User: The target is a Kazal-like domain-containing protein from Protacanthopterygii: MFVCILNVVSLYQRQCFPMCYNYQLPGCPFNFEPVCGSNGVTYANECVLCDTIRETRRKILIVKCGPC

The starting antibody Fv is: VH: QVQLQQSGAELVRPGASVTLSCKASGYNISYLDIHWVKQTPVHGLEWIGTIRLGKGTTAYNQKFKGKAILTAGKSSSTAYMELRSLTSEDSAVYYCTGEYGGAIYWGQGTLVTVSA VL: DVVMTQTPLSLPVSLGDQASISCRSSQSLVNSNGNNLLHWYLQKPGQSPNLLIYKASNRASGVPDRFSGSGSGTDFTLKISRVEAEDLGVYFCSQGLQRPYTFGGGTKLEIK

Predicted starting complex, target first:
């Protein structure tokens, strides 16, 4: 399930909110399901992206399902 | 480039404890999860647990609770695993592995031999 | 626990042969995004495991296109179109869907 927006500044690039409420267990899964963040960084999975959001307090959306 | 460097081989006696280390370099410590994996000929690869470097939060395979204790170095990029009350069943190669930058990295493995 | 069953346990080949390795899970590996959380690793002699295929069919960076993965749900296959000497070793499947994360028992690819 994806909650997504069209970003007019990025020429209608589709950007999706990571489902961070799903990642309340300690540690992220031992699983390679990469996503590309709106900051141009590839994350190993959505859990890692969500942990990065919490730690940096920066808004990062998913722009691609897979590596950047 | 991320590298995971593990501590050297251990020869230990039954009933003792041993602590293995896994030093990560080339990444931001705050979001690197380190997974520990046991390899034996009989059981193959078994996931032991996960620790998040920087925070020290852990998750364990229930099979290894009480056997393995995962900790993280406070000021370093090092994960530690203590194996308690060693028996011959603990003789194995132990790997650390982590995911960063769209890739998966494995340490070189640490051989633990438990011998009377 | 999700049980991962690989066949065959040993796969002797001549260089240049096609090879096919099967992995079966005791339950579906499809997550809520529709992804099959089945991964393949190769452990070459004397080395640690190395990721080969992720999400059933995606080659990891640097993996030659002679490797292909397929399947969904509970049945997965790794194929090597033309085996080279550097492909020898033990192949493992793994599931990343739920804890404890589990591995298949391995398939040894070796020269006959």
């Amino acid at each position: 399930m994806f909650v997504c927006i069209l970003n007019v500044v990025s020429l209608y690039q589709r950007q999706c909110f990571p489902m961070c409420y799903n990642y309340q267990l300690p540690g992220c899964p031992f699983n390679f399901e990469p996503v590309c963040g709106s900051n141009g960084v590839t994350y190993a999975n959505e859990c890692v992206l969500c942990d990065t959001i919490r730690e940096t307090r920066r808004k990062i959306l998913i722009v691609k399902c897979g590596p950047c | 480039q991320v590298q995971l460097q593990q501590s050297g081989a251990e020869l230990v006696r039954p009933g003792a404890s041993v602590t293995l280390s896994c030093k990560a370099s080339g990444y931001n410590i705050s979001y690197l999860d380190i997974h520990w994996v046991k390899q034996t000929p009989v059981h193959g690869l078994e996931w032991i647990g996960t620790i998040r470097l920087g925070k020290g939060t852990t998750a364990y395979n229930q099979k290894f609770k009480g056997k393995a204790i995962l900790t993280a170095g406070k000021s370093s990029s090092t994960a530690y695993m203590e194996l308690r009350s060693l028996t011959s069943e603990d003789s194995a190669v132990y790997y650390c592995t982590g995911e960063y930058g769209g890739a998966i990295y494995w340490g070189q493995g640490t051989l633990v031999t438990v011998s009377a | 626990d999700v049980v991962m069953t690989q066949t065959p346990l040993s796969l002797p080949v001549s260089l240049g042969d096609q090879a096919s390795i099967s992995c079966r899970s005791s339950q579906s590996l499809v997550n809520s995004n529709g992804n099959n959380l089945l991964h393949w690793y190769l452990q070459k002699p004397g080395q640690s495991p190395n990721l080969l295929i992720y999400k059933a069919s995606n080659r990891a960076s640097g993996v030659p296109d002679r490797f292909s993965g397929s399947g969904s749900g509970t049945d997965f296959t790794l194929k090597i179109s033309r085996v080279e000497a550097e492909d020898l070793g033990v192949y493992f499947c793994s599931q990343g869907l739920q804890r404890p994360y589990t591995f298949g028992g391995g398939t040894k690819l070796e020269i006959k």

Where is the site?

Advisor: It spans the target's L25 to P34 loop, T42 to N45, and helical V48, D51, R54 and E55, with F2 and P67 alongside. Numbering is sequential along each chain, and residues without a chain label are the target's. All structures and effects here come from a prediction model, and real binding may differ.

User: The first step replaces heavy-chain D to S at position 33 and K to L at 55. The start has no reliable pose to show what either touches. What happens?

Advisor: The pair is predicted to improve binding and becomes the incumbent. Heavy-chain S33 rests on C28 and hydrogen-bonds to its backbone, while heavy-chain L55 grazes Q24. Removing an acid near D51 may help, though neither replacement is isolated.

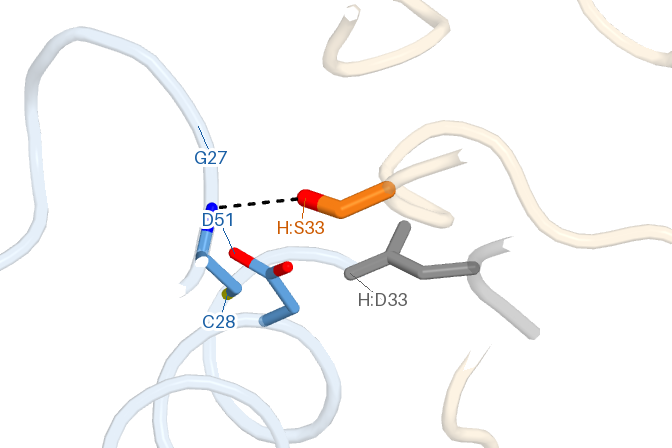
Heavy-chain D to S at position 33 near G27, C28 and D51, with the old side chain gray, the new orange and the target blue. The close-ups each come from a single predicted structure, whose polar contacts are dashed; only those that persist from model to model count as bonds in the text.

User: What about light-chain N to D at position 35, G to P at 96 and Y to P at 101? The asparagine hydrogen-bonds to E33, the glycine brushes F30 and N31, and the tyrosine lies against P29 and F30.

Advisor: That ranks far worse, with no dependable pose. Aspartate may repel E33, and the prolines may distort the light-chain loop.

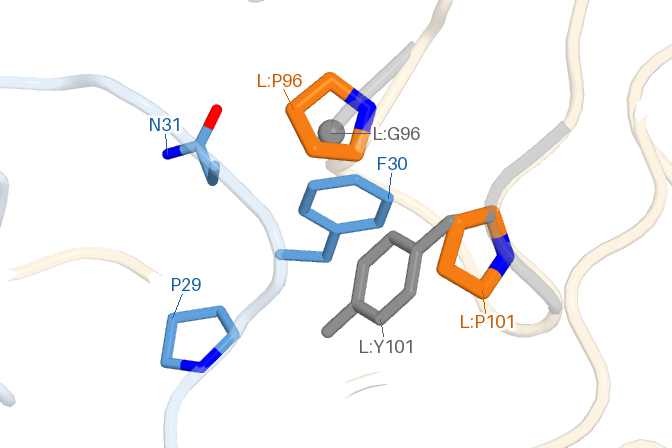
The prolines at light-chain 96 and 101, overlaid on the incumbent's pose near P29, F30 and N31.

User: Take heavy-chain R to D at position 52, with light-chain N to Y at 31 and Y to E at 101. The arginine salt-bridges D51 and bonds to the Y23 and Q24 backbone, the asparagine bonds to E33, and the tyrosine covers P29 and F30.

Advisor: Predicted affinity decreases sharply, and the model cannot place the antibody confidently. Likely costs are an acid facing D51 and another against a nonpolar patch.

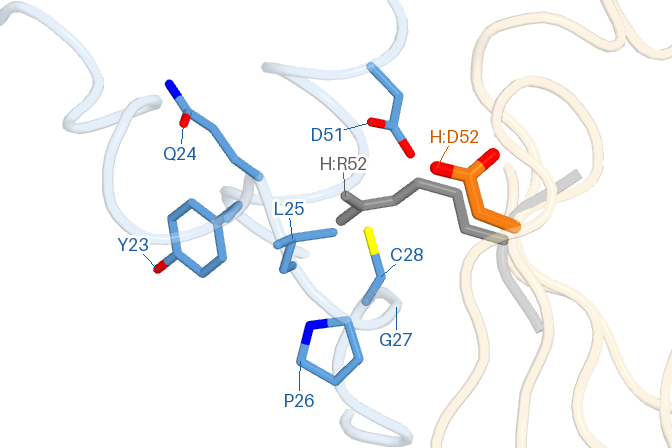
Heavy-chain R to D at position 52, overlaid on the incumbent's pose near Y23 to C28 and D51.

User: How about heavy-chain I to S at position 29, E to V at 99 and G to M at 102? The isoleucine skims E55, the glutamate touches A44 and bonds to N31's backbone, and the glycine pairs backbones with T42.

Advisor: This is a better predicted binder and the new incumbent. The serine hydrogen-bonds to E55, the valine nestles against F30, N31 and F32, and the methionine leans on T42. Valine plausibly suits that aromatic patch better than a charge, but the credit is shared.

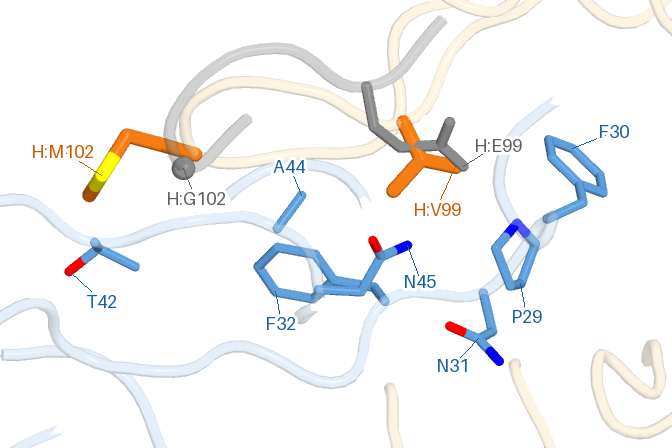
Heavy-chain E to V at position 99 and G to M at 102, near F30, N31, F32, T42 and A44.

User: Heavy-chain H35 now bonds to C28's backbone and touches F30, while light-chain N31 bonds to E33. What of H to P at position 35 and N to D at 31, respectively?

Advisor: The variant is far inferior by the score and has no trustworthy pose. Proline cannot donate that hydrogen bond, and aspartate probably repels E33.

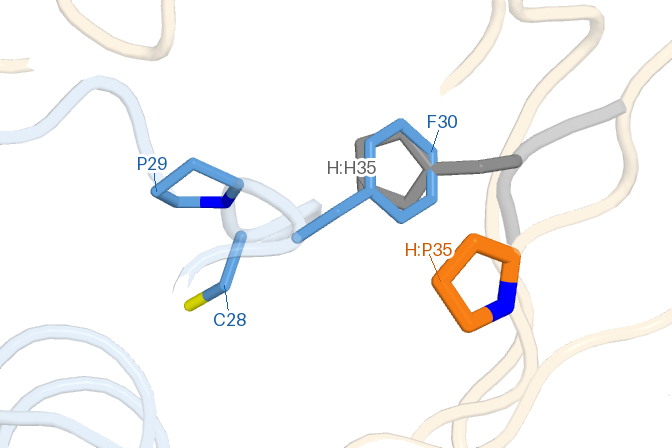
Heavy-chain H to P at position 35 near C28, P29 and F30.

User: Consider heavy-chain Y to R at position 31, R to L at 52 and V to W at 99. The tyrosine touches D51, R54 and E55, the arginine bridges to D51, and the valine contacts F30 to F32.

Advisor: Together they are predicted to impair binding severely. The new arginine sits near like-charged R54, and leucine loses the salt bridge. Tryptophan touches F30 and A44 but may be too bulky, as light-chain bonds nearby shift.

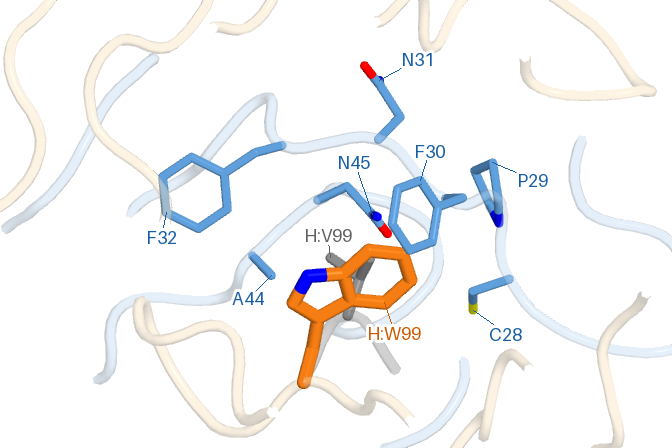
Heavy-chain V to W at position 99 near C28 to F32, A44 and N45.

User: And heavy-chain S to A at position 33, with light-chain Y to F at 54? The serine bonds to C28's backbone, and the tyrosine lies on F32 and P34.

Advisor: It ranks much worse. Phenylalanine keeps both contacts, whereas alanine touches only G27. The lost serine hydrogen bond is the likelier cause, though the tyrosine hydroxyl could matter too.

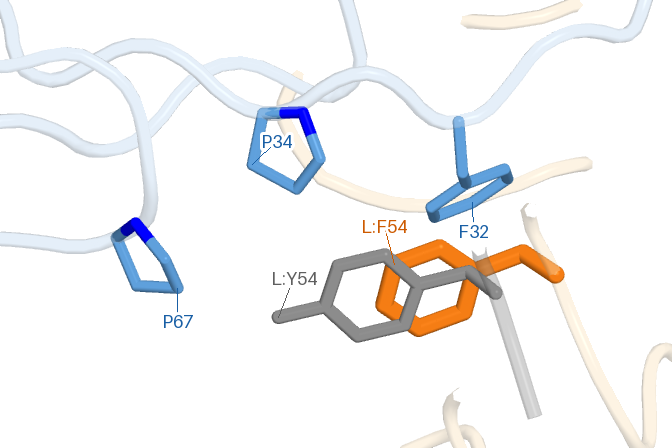
Light-chain Y to F at position 54 near F32, P34 and P67.

User: What about heavy-chain H to L at position 35 and R to Q at 52? Both originals bond to the target loop's backbone, and the arginine also pairs with D51.

Advisor: The result is a much poorer predicted binder, without a settled pose. Leucine offers no side-chain hydrogen bond and glutamine no charge, so both anchors probably suffer.

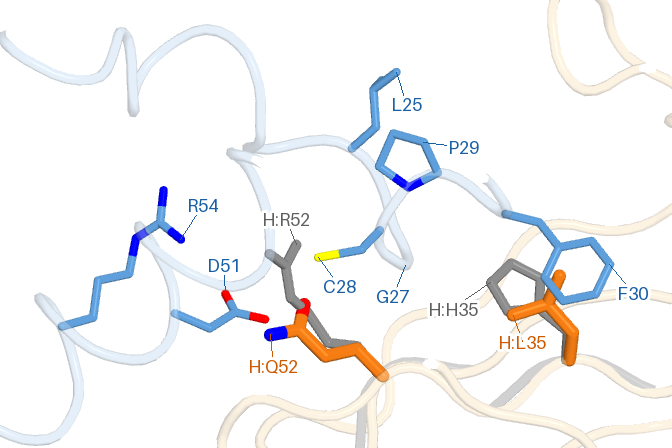
Heavy-chain H to L at position 35 and R to Q at 52, overlaid on the incumbent's pose near C28, F30 and D51.

User: Next is heavy-chain V to I at position 99, with light-chain L to F at 37 and K to F at 55. The valine meets F30 to F32, and the other two touch E33.

Advisor: Predicted affinity decreases steeply, and no reliable pose emerges. Added bulk may crowd the loop, and E33 loses a positive neighbor.

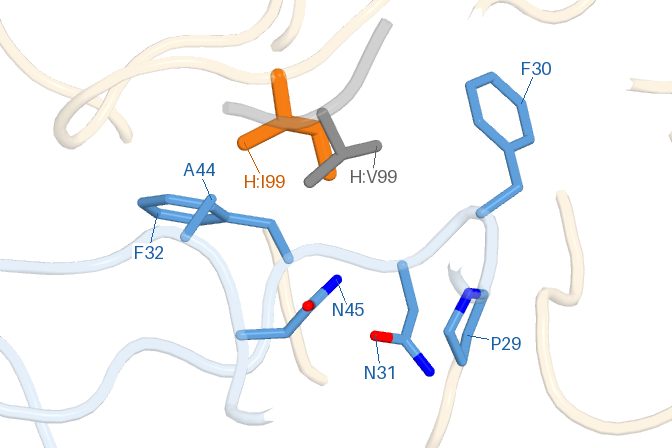
Heavy-chain V to I at position 99, overlaid on the incumbent's pose near P29 to F32, A44 and N45.

User: How do heavy-chain Y to S at position 31 and T to D at 57 fare? The tyrosine lies along D51, R54 and E55, and the threonine touches P26.

Advisor: They rank better and are carried forward. The serine touches D51, and its backbone bonds to E55. The aspartate keeps P26 and adds a hydrogen bond to G27's backbone. These new bonds may explain the gain.

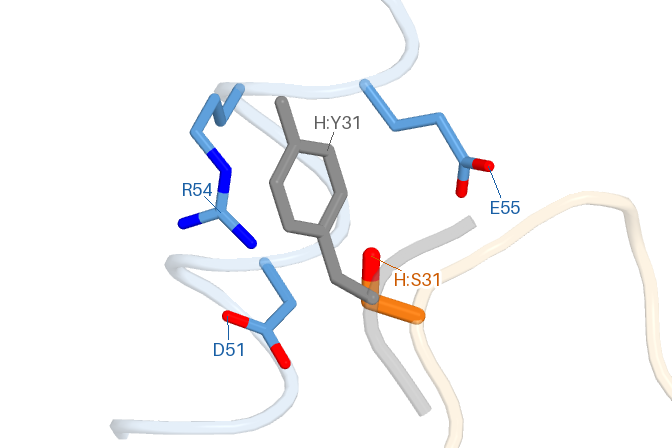
Heavy-chain Y to S at position 31 near D51, R54 and E55.

User: Now take heavy-chain S to F at position 31, S to A at 33 and M to A at 102. The originals contact D51 and E55, G27 and C28, and T42, respectively.

Advisor: By the score, this is greatly inferior. Phenylalanine spreads along the helix and the T42 contact survives, but position 33 loses its C28 bond. Heavy-chain R52's salt bridge and heavy-chain D57's bond also vanish, suggesting a loosened grip on the loop.

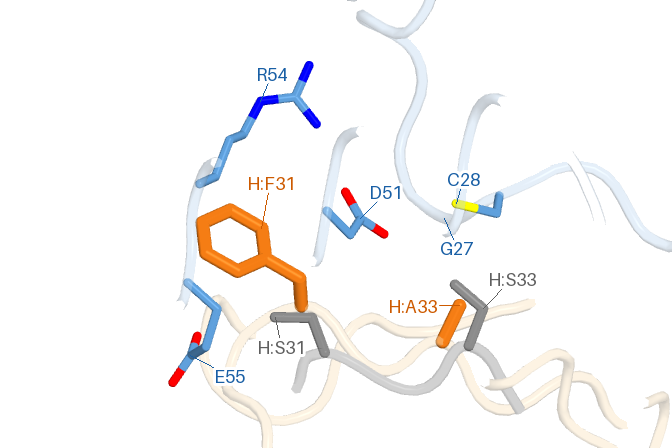
Heavy-chain S to F at position 31 and S to A at 33, near G27, C28, D51, R54 and E55.

User: What about heavy-chain L to I at position 55 and M to I at 102? The leucine grazes R54, and the methionine rests on T42.

Advisor: Predicted affinity is essentially unchanged, so the incumbent stays. Position 55 makes no lasting contact, and 102 still touches T42. Both seem tolerant of similar side chains.

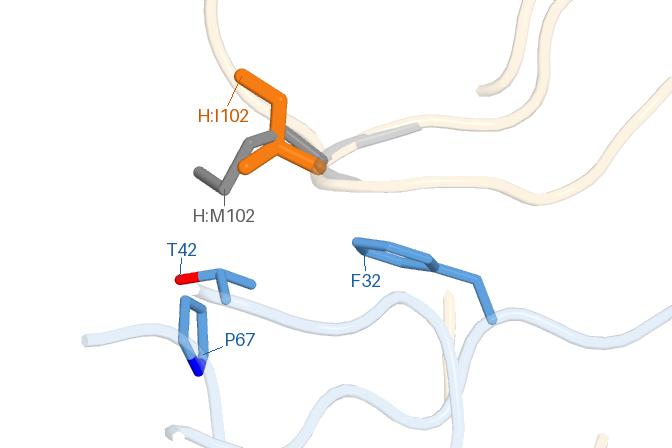
Heavy-chain M to I at position 102 near F32, T42 and P67.

User: And heavy-chain L to D at position 55, with light-chain H to W at 39? The leucine hardly reaches R54, while the histidine touches N31 and bonds to F32's backbone.

Advisor: This step is predicted to impair binding greatly. Aspartate finds no steady partner, and tryptophan keeps N31 but loses the bond. Its bulk may displace the loop, since heavy-chain R52 and D57 lose backbone bonds too.

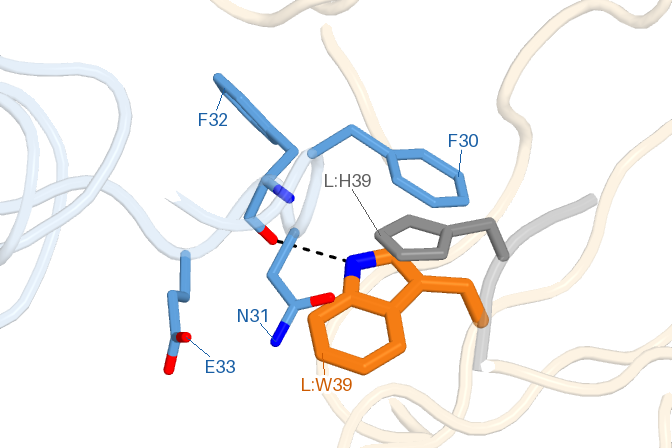
Light-chain H to W at position 39 near F30 to E33.

User: Suppose heavy-chain S to D at position 33 accompanies light-chain Y to F at 54. The serine holds G27 and C28, and the tyrosine F32 and P34.

Advisor: That ranks far worse. Those contacts persist, but aspartate brings negative charge close to D51, and heavy-chain R52 and D57 lose backbone bonds. Repulsion is plausible, although the phenylalanine is never tested alone.

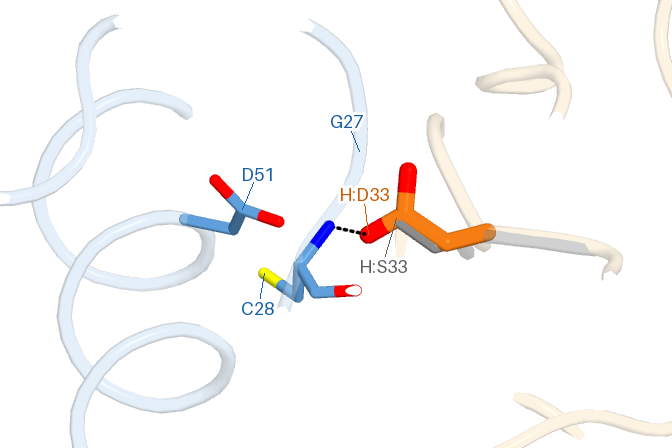
Heavy-chain S to D at position 33 near G27, C28 and D51.

User: What of heavy-chain S to Y at position 31 and M to G at 102? The serine meets D51 and E55, and the methionine T42.

Advisor: The ranking is about level, and the incumbent remains. Tyrosine lies on D51 and R54, and glycine regains its backbone bond with T42. Unless these reversions offset each other, the earlier gains probably owe more to their companion replacements.

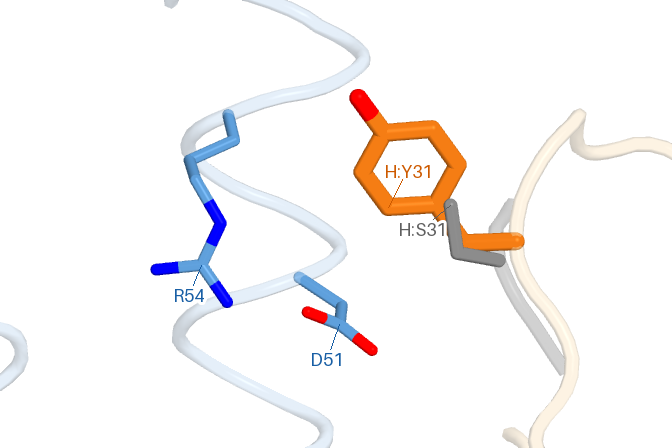
Heavy-chain S to Y at position 31 near D51 and R54.

User: How about heavy-chain S to I at position 33 and R to V at 52? The serine bonds to C28's backbone, and the arginine to L25's backbone and D51.

Advisor: It is a far poorer predicted binder, with no convincing pose. These nonpolar side chains cannot supply those bonds, which probably explains the drop.

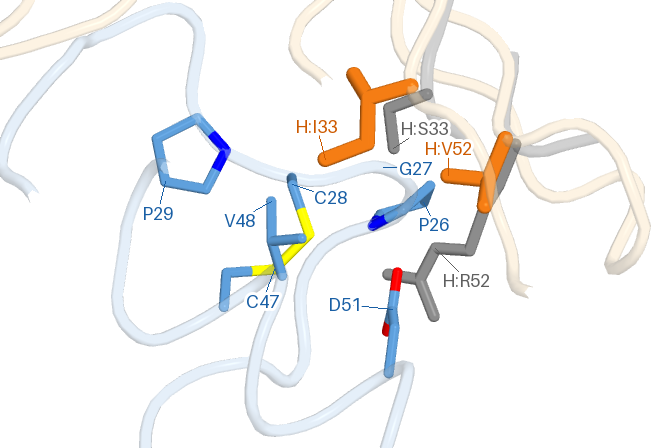
Heavy-chain S to I at position 33 and R to V at 52, overlaid on the incumbent's pose near P26 to P29, V48 and D51.

User: Which design is best overall?

Advisor: The incumbent from step ten ranks far better than the start and has a confidently predicted interface. It carries heavy-chain S29, S31, S33, L55, D57, V99 and M102, with the light chain unchanged: VH: QVQLQQSGAELVRPGASVTLSCKASGYNSSSLSIHWVKQTPVHGLEWIGTIRLGLGDTAYNQKFKGKAILTAGKSSSTAYMELRSLTSEDSAVYYCTGVYGMAIYWGQGTLVTVSA VL: DVVMTQTPLSLPVSLGDQASISCRSSQSLVNSNGNNLLHWYLQKPGQSPNLLIYKASNRASGVPDRFSGSGSGTDFTLKISRVEAEDLGVYFCSQGLQRPYTFGGGTKLEIK

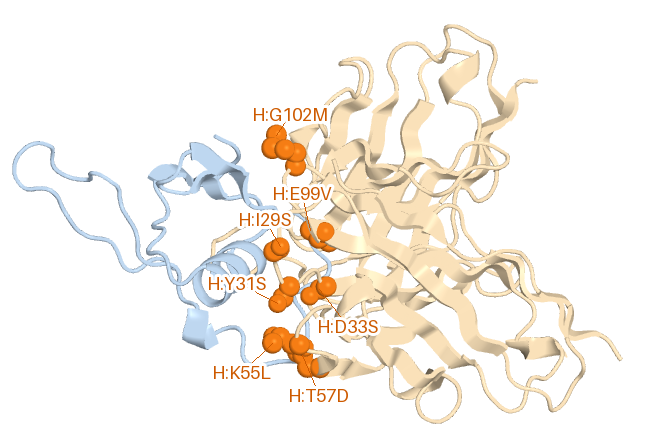
The final complex, with the target pale blue, the binder pale orange and side chains differing from the start as orange spheres.

User: What does this target want from a binder?

Advisor: The predictions favor polar contacts along the L25 to C28 backbone, from heavy-chain S33, H35, R52 and D57, with the arginine also pairing with D51. Around F30 and F32 they favor nonpolar packing from compact heavy-chain V99 and aromatic light-chain Y54 and Y101. Light-chain H39 bonds to F32's backbone, and neutral donors at light-chain 31, 33 and 35 suit E33. Heavy-chain 31 and 102 appear more forgiving.

They disfavor acids facing D51 or E33, prolines at contact positions, extra bulk against F30 to E33, and nonpolar replacements for the polar anchors. Because every step combines replacements, these single-position preferences remain inferences.